# Fitting a minibinder to RimM

The surface covered here belongs to RimM, a ribosome maturation factor from Myxococcota. It includes an exposed strand edge and a run of hydrophobic side chains, bordered by acidic residues. A 69-residue minibinder lays its first strand along that edge and rests its first and third helices on the neighboring surface.

Target sequence: MEPDSRLVLLGYVAGAHGVRGALRVKLHNAESSTLAPGVALSFRPRGAEDDDAIARHEVTRVAPKPGSEMVRLWLAGVNAREAADALRGFEVLIERDALPELDADEFYLDDLVDLPVLRRRDPEAQGFDALGTIVGISSNGEQDLLVIRLRGREWLLPAIGVFITAIEADRVIVDVHDDMLPEDKP

Starting binder: RRIRLDGNPEVRRLVFDSLDELFRRDSYESAIALLEELRRRFRSENAREIYLAMKVQVDQYWERREARR

Co-folded model of the target and the binder:
């Protein structure tokens, strides 16, 4: 009945803004349009694994700058600078169900972690080459990269549709050149 | 972070033909020179994205090739 309320990391609190409890929040990407009055956010101390340390606050006001990674947030229950200062350095998270709907051909990259990466061996055959498992998402500052572990080595694949031909619930299908792969150890 | 799957087979074919040629160059410098020439041939609205992706592959390839020496 109740959906899995998995939290998605949006960014972190950079500090307090002003004396009335507003926060400066640095977002990890430029998708600040998901923040609006009425949205519930979770705040977690950096490095904490204990869910009991998570504070929940509803957004009352947002002052974003288009194309900016920094936004100012006003939160219900955070009305003084001291309360805002107590949140400095906390991770800012949102429930997955509160994220915008995706088009049918769009996917969140974080959902691909732990999935096997396969390459179709031959259009006529049903066989696949196993090219590893996605262990993380990285960035070189310009492009998102899948980090794929294959036989004790890692290789990077730009997360673009040229290389990724299908995303399924339990696997990612790719089309890649053999020379993009790490060599087997002798 | 999000991905949209590209369904254009002509772009995919061009990219793979280009990678094959890039990987056959005899030095990193000559591969980069060819990559820059190829950059002008991509006419899609995501041409910069494709160029960056090919550069990642060229960099990884030559890093591995240097490690074998």
């Amino acid at each position: 009945m109740e959906p899995d309320s998995r939290l998605v990391l949006l960014g972190y609190v950079a500090g307090a803004h002003g004396v009335r409890g507003a926060l400066r929040v640095k977002l990890h990407n430029a998708e600040s349009s998901t923040l609006a009055p009425g949205v519930a956010l979770s705040f977690r101390p950096r490095g904490a694994e204990d869910d009991d340390a998570i504070a929940r606050h509803e957004v009352t006001r947002v002052a974003p700058k288009p194309g900016s990674e920094m936004v100012r947030l006003w939160l219900a229950g955070v009305n003084a600078r001291e309360a805002a200062d107590a949140l400095r350095g906390f991770e800012v998270l949102i429930e997955r169900d509160a994220l915008p709907e995706l088009d049918a051909d769009e996917f969140y990259l974080d959902d691909l972690v732990d999935l096997p990466v396969l390459r179709r061996r031959d259009p006529e055959a049903q066989g696949f080459d196993a090219l590893g498992t996605i262990v993380g998402i990285s960035s070189n500052g310009e492009q998102d990269l899948l980090v794929i572990r294959l036989r004790g080595r890692e290789w990077l694949l730009p997360a673009i549709g040229v290389f990724i031909t299908a995303i399924e619930a339990d696997r990612v299908i790719v089309d890649v050149h053999d020379d993009m792969l790490p060599e087997d150890k002798p | 972070r999000r991905i949209r799957l590209d369904g254009n087979p002509e772009v995919r074919r061009l990219v793979f033909d280009s990678l094959d040629e890039l990987f056959r160059r005899d030095s990193y410098e000559s591969a980069i020179a060819l990559l820059e020439e190829l950059r002008r041939r991509f006419r899609s609205e995501n041409a910069r994205e494709i160029y960056l992706a090919m550069k990642v592959q060229v960099d990884q390839y030559w890093e591995r090739r240097e490690a074998r020496r």

All structures and outcomes here are computed, and none has been tested by experiment. Each step applies one or more replacements to the reference, the best design so far. Replacements are always in the binder, and residues numbered above 100 always belong to the target.

## The strand edge and its surroundings

Problem 1. The binder's I3 pairs its backbone with F107, while its side chain lies against F107, L109, A159, I160 and I164. What does I3V do?

Solution. Predicted binding is about the same, and the reference stays. Valine keeps the pairing and still touches F107, L109 and I160, apparently enough hydrophobic contact for this site.

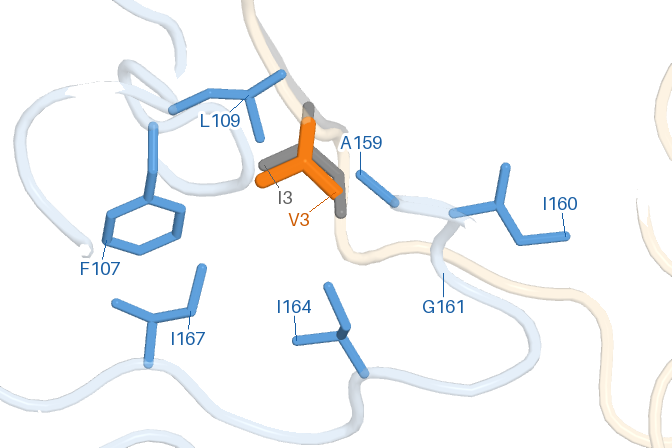
I3V near the target's F107, L109 and I160, with the old side chain gray, the new one orange and target residues blue. These views use one predicted model apiece and draw its polar contacts as dashes; the description keeps to bonds found in a majority of the models.

Problem 2. R1 makes a backbone hydrogen bond with L109, touches L109, I137 and D144, and forms a salt bridge with D144. D6 has no steady partner. How do R1G and D6S fare together?

Solution. The pair is expected to help, and this design becomes the reference. G1 keeps only the backbone bond, and S6 just grazes D105. These contacts do not explain the gain. Removing D6's charge near an acidic surface might contribute, but neither replacement is tested alone.

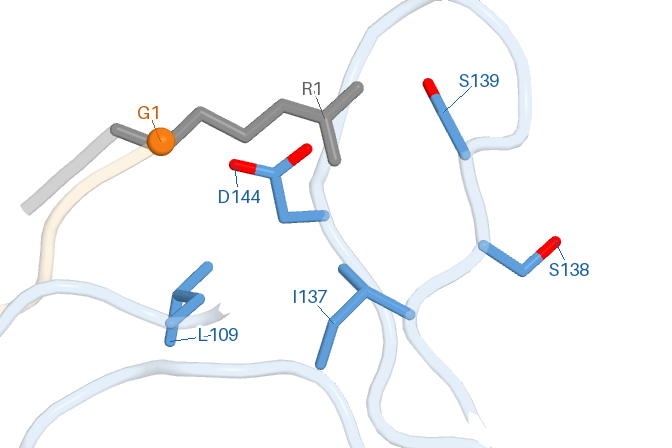
R1G beside the target's L109, I137 and D144.

Problem 3. On the third helix, E49 and A53 both hydrogen-bond to Q143 through their backbones. E49 also touches I160, and A53 touches P158. What follows from E49Q with A53L?

Solution. The design is predicted to bind far worse. Q49 keeps its bond but leaves I160. L53 reaches P158, I160 and F163 but loses its bond to Q143, and the binder's V56 loses P158. Leucine may be too bulky to let the helix sit close, though E49Q could share the blame.

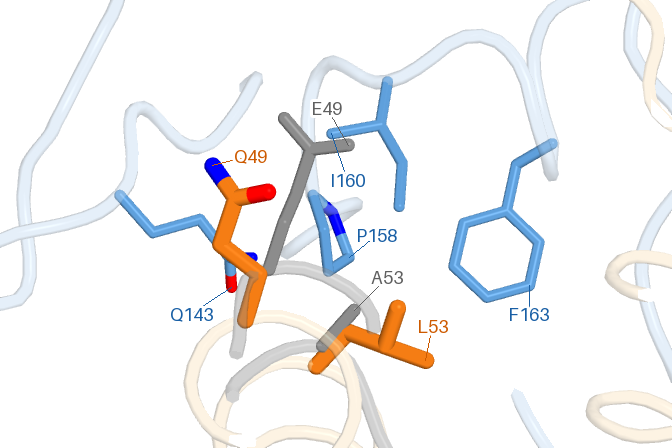
A53L and E49Q by the target's Q143, P158, I160 and F163.

Problem 4. R2 rests against Y108, and R48 forms a salt bridge with E142. What about R2Y with R48E?

Solution. Little change is expected, so the reference stands. Y2 spreads across L102, E106 and Y108, while E48 has no steady partner and the binder's R4 loses its bridge to D103. Gains and losses may cancel, or these contacts may simply matter little.

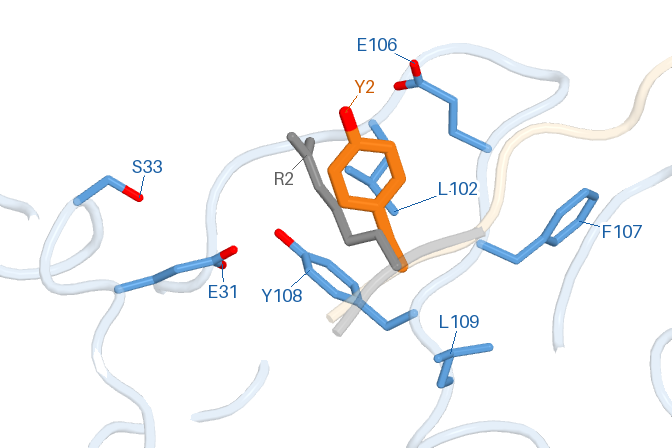
R2Y near the target's L102, E106 and Y108.

Problem 5. I3 sits among F107, L109, A159, I160 and I164. How does I3T compare?

Solution. This replacement is expected to hurt and is dropped. The backbone pairing survives, but the side chain touches only L109. Threonine is about the size of the tolerated valine, so the likely trouble is its polar hydroxyl in a hydrophobic site.

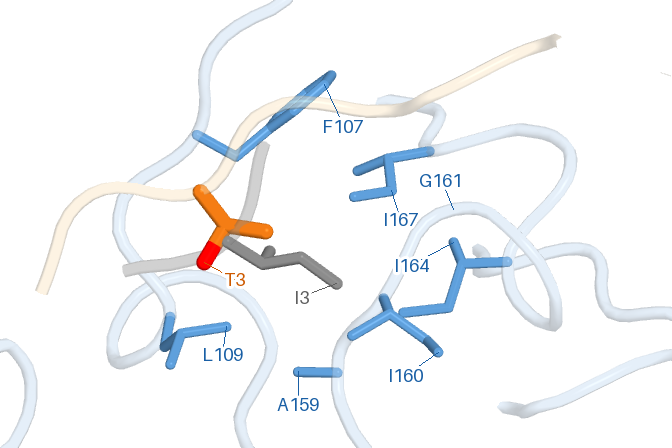
I3T among the target's F107, L109, I160 and I164.

## The third helix and the hydrophobic sites by the strand

Problem 6. E66, late in the third helix, has no steady target contact. Does E66A matter?

Solution. Predicted binding holds level, and E66 stays. Alanine finds no partner either, as suits a position outside the interface.

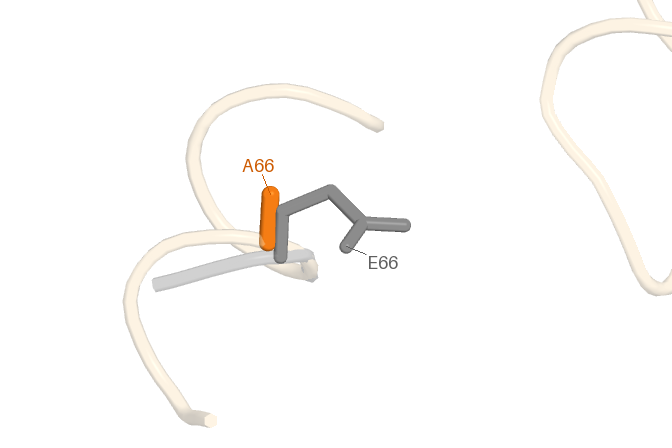
E66A, with no target residue close enough to be drawn.

Problem 7. The reference now carries G1 and S6, with I3 still in its site between F107, L109 and I160. What does I3V do in this setting?

Solution. Again the prediction hardly moves, and I3 is kept. Valine retains the pairing with F107 and touches L109, A159 and I160. Its exact neighbors vary between models, but the site seems to accept either branched hydrocarbon.

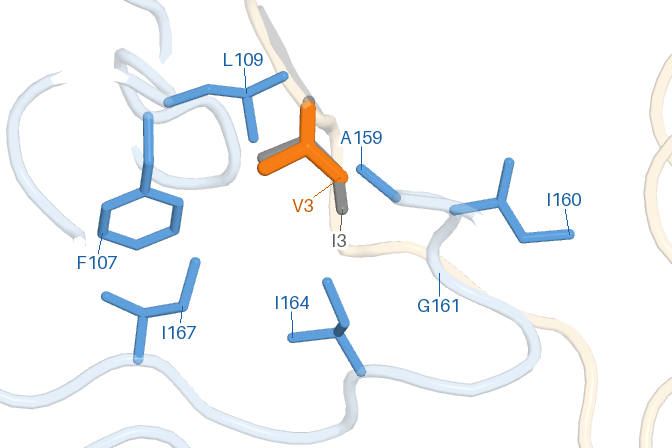
I3V with the target's F107, L109, A159 and I160.

Problem 8. Y61 lies against D179. What is the effect of Y61F?

Solution. The design is predicted to bind about as well, leaving the reference unchanged. Phenylalanine meets D179 too, which suggests that the hydroxyl adds little.

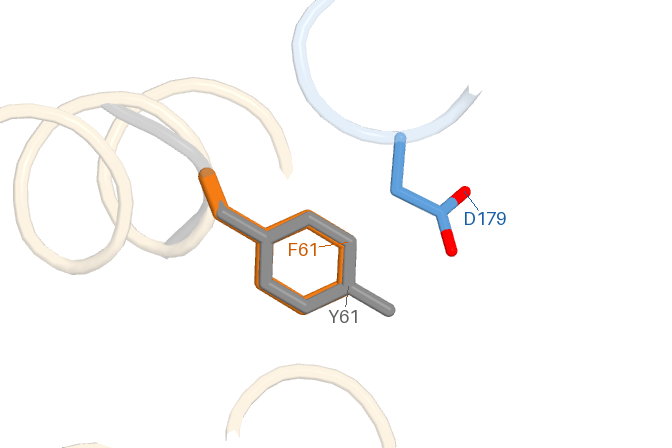
Y61F next to the target's D179.

Problem 9. L52 touches E142, and R68 lies against E183 in a salt bridge. How do L52I and R68Q fare?

Solution. The pair is expected neither to help nor to hurt, and is not kept. I52 touches E142 and Q143, and Q68 hydrogen-bonds to E183. A neutral polar contact seems adequate at this end of the helix.

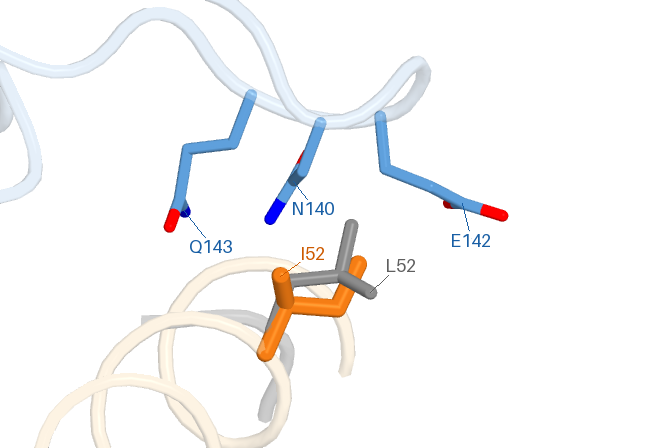
L52I near the target's N140, E142 and Q143.

Problem 10. L5, just past the binder's strand, makes a backbone hydrogen bond with D105 and nestles against F107, I164, A166 and I167. What happens with L5F?

Solution. The design is predicted to bind worse, so L5 stays. Phenylalanine keeps all of those contacts and also presses against D105 and T165. Touching more is not necessarily fitting better, and the site may favor leucine's compact, branched shape.

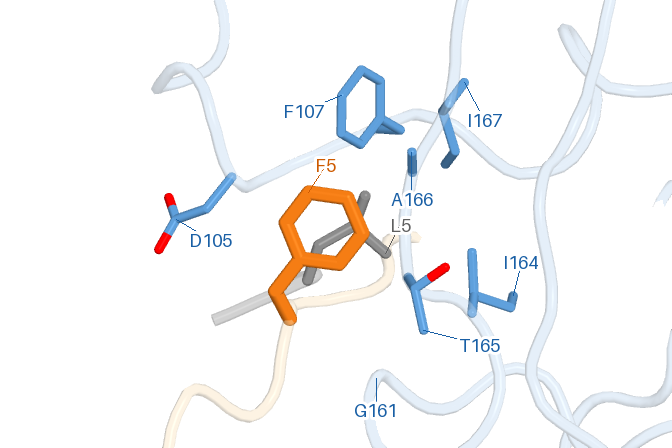
L5F among the target's D105, F107, I164, T165 and I167.

Problem 11. L5 occupies that same site, while R64 hydrogen-bonds to the M180 backbone and touches P182. What do L5M and R64E do together?

Solution. They are expected to hurt and are set aside. Methionine extends to D105 and T165, as phenylalanine does. E64 trades its old contacts for a salt bridge with R153. A poorer fit at position 5, the lost backbone bond at 64, or both could be responsible.

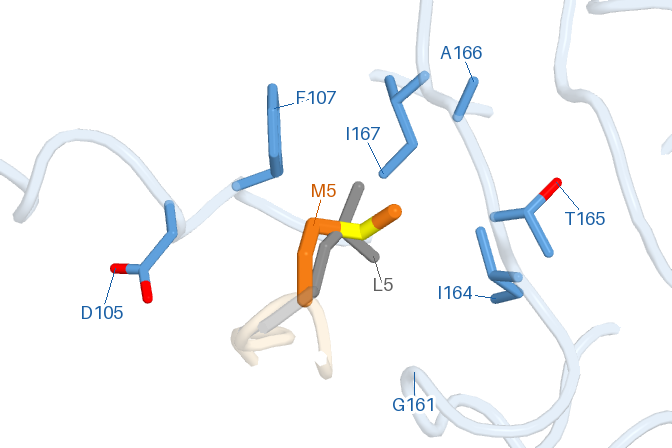
L5M with the target's D105, F107, I164, T165 and I167.

## The surface under the two helices

Problem 12. F23, on the first helix, lies across H177, D179 and M180. What does F23D do?

Solution. Predicted binding is far worse, and F23 stays. The ring's contacts disappear, and aspartate sits close to D179, another negative charge. Lost packing and repulsion probably act together.

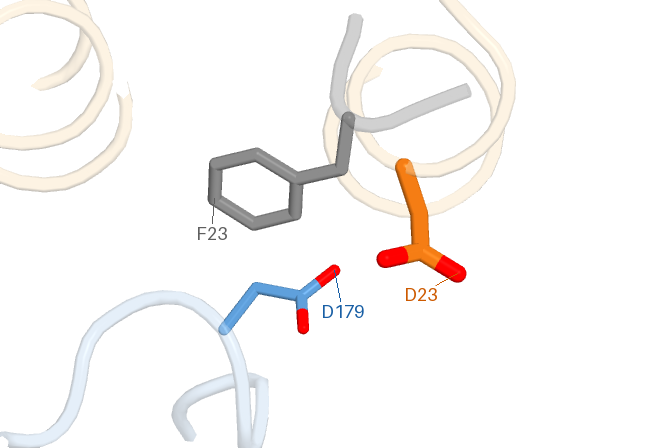
F23D near the target's D179, with the old binder laid onto the new pose.

Problem 13. Q57, on the third helix, hydrogen-bonds to the L156 backbone and touches M180. How does Q57V fare?

Solution. It is predicted to bind better and becomes the reference. Valine gives up the hydrogen bond but meets P158, F163 and M180, and the binder's A53 now reaches I160. This largely nonpolar patch seems to gain more from a compact hydrophobic side chain than from a polar link.

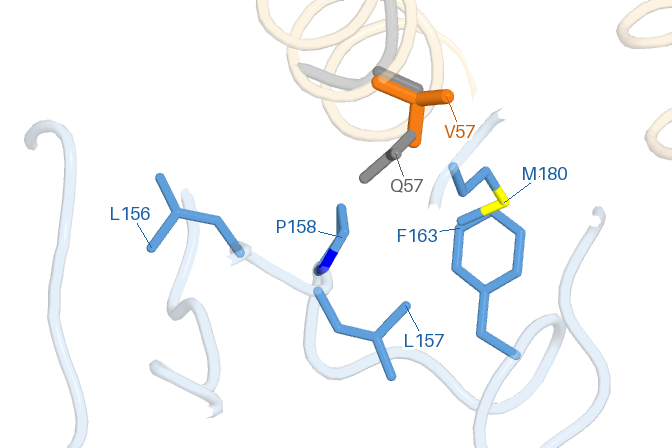
Q57V among the target's L156, P158, F163 and M180.

## Around F107 and I160

Problem 14. I3 fills its site by F107, L109 and I160, and E49 also leans on I160. What comes of I3V with E49D?

Solution. No real change is expected, and the reference holds. V3 keeps its backbone pairing and touches L109 and I160. The shorter D49 only brushes Q143, and A53 loses its backbone bond to that residue. Modest trimming here appears tolerable.

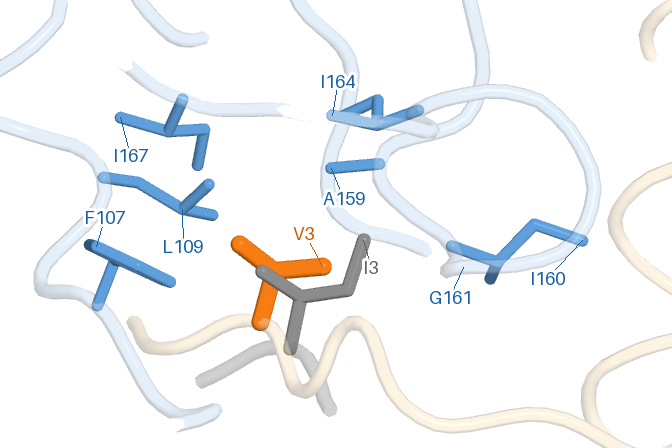
I3V beside the target's F107, L109 and I160.

Problem 15. L5 sits against F107, I164, A166 and I167, and the first helix's F16 covers F163, D175 and V176. What about L5W with F16V?

Solution. The pair is expected to hurt badly and is dropped. Tryptophan spreads to D105 and T165, even hydrogen-bonding to the T165 backbone, while V16 retains only a faint contact with D175. Crowding at one site and a gap at the other are both plausible, and their effects cannot be separated.

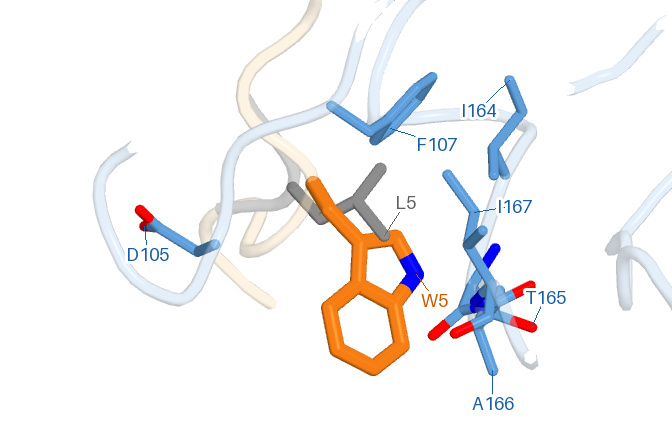
L5W among the target's D105, F107, T165 and I167.

Problem 16. Besides its hydrophobic contacts, L5 holds a backbone hydrogen bond with D105. What does L5Y do?

Solution. The design is predicted to bind worse, and L5 remains. Tyrosine touches F107, I164, A166 and I167, but the bond to D105 is gone. As with phenylalanine, the ring probably suits the space less well than leucine.

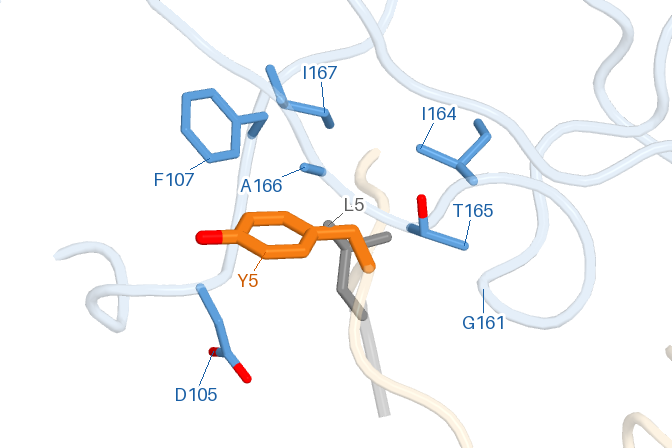
L5Y near the target's D105, F107, I164 and I167.

Problem 17. E49 touches I160, and R68 forms its salt bridge with E183. How do E49D and R68A fare?

Solution. Predicted binding is essentially unchanged, and the reference stays. D49 and A68 only skim Q143 and E183 respectively, and I3's side chain loses touch with F107. Neither original side chain appears essential.

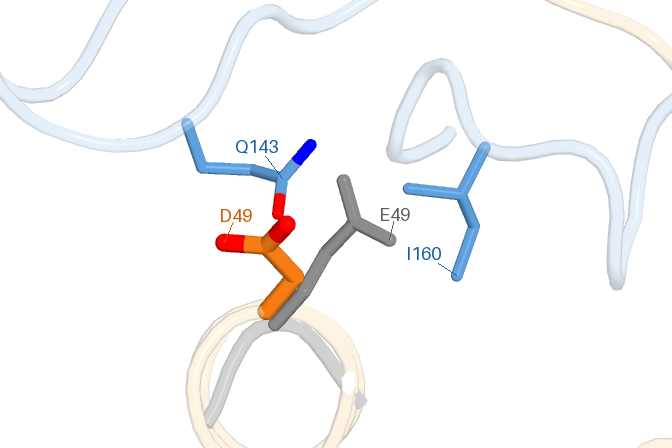
E49D by the target's Q143 and I160.

## What this surface asks of a binder

The best design carries R1G, D6S and Q57V and is predicted to bind better than the start, with a confidently modelled interface.

Final binder: GRIRLSGNPEVRRLVFDSLDELFRRDSYESAIALLEELRRRFRSENAREIYLAMKVVVDQYWERREARR

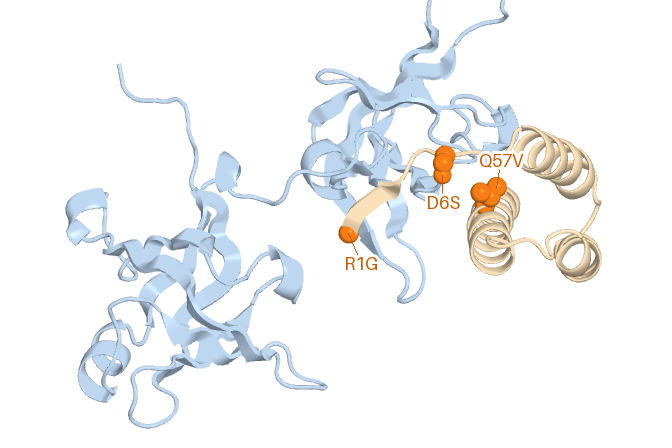
The final complex, with the target pale blue, the binder pale orange and side chains that differ from the start shown as orange spheres.

The predictions favor a binder whose backbone pairs with the target's D105, F107 and L109, supported by well-fitted hydrophobic side chains. Position 3 takes isoleucine or valine, while polar threonine costs predicted binding. Position 5 does best with leucine, as every design with a longer or aromatic residue there fares worse.

On the helices, the models favor valine at 57 against P158, F163 and M180, and phenylalanine at 23 over H177, D179 and M180. Keeping F16 and a small residue at 53 also looks prudent, as does keeping R64, though that evidence comes from paired replacements.

The salt bridges from binder positions 1, 48 and 68 appear dispensable. The predictions argue mainly against extra bulk in sites that are already filled, a polar group at position 3, and an acid in place of the ring beside the target's D179.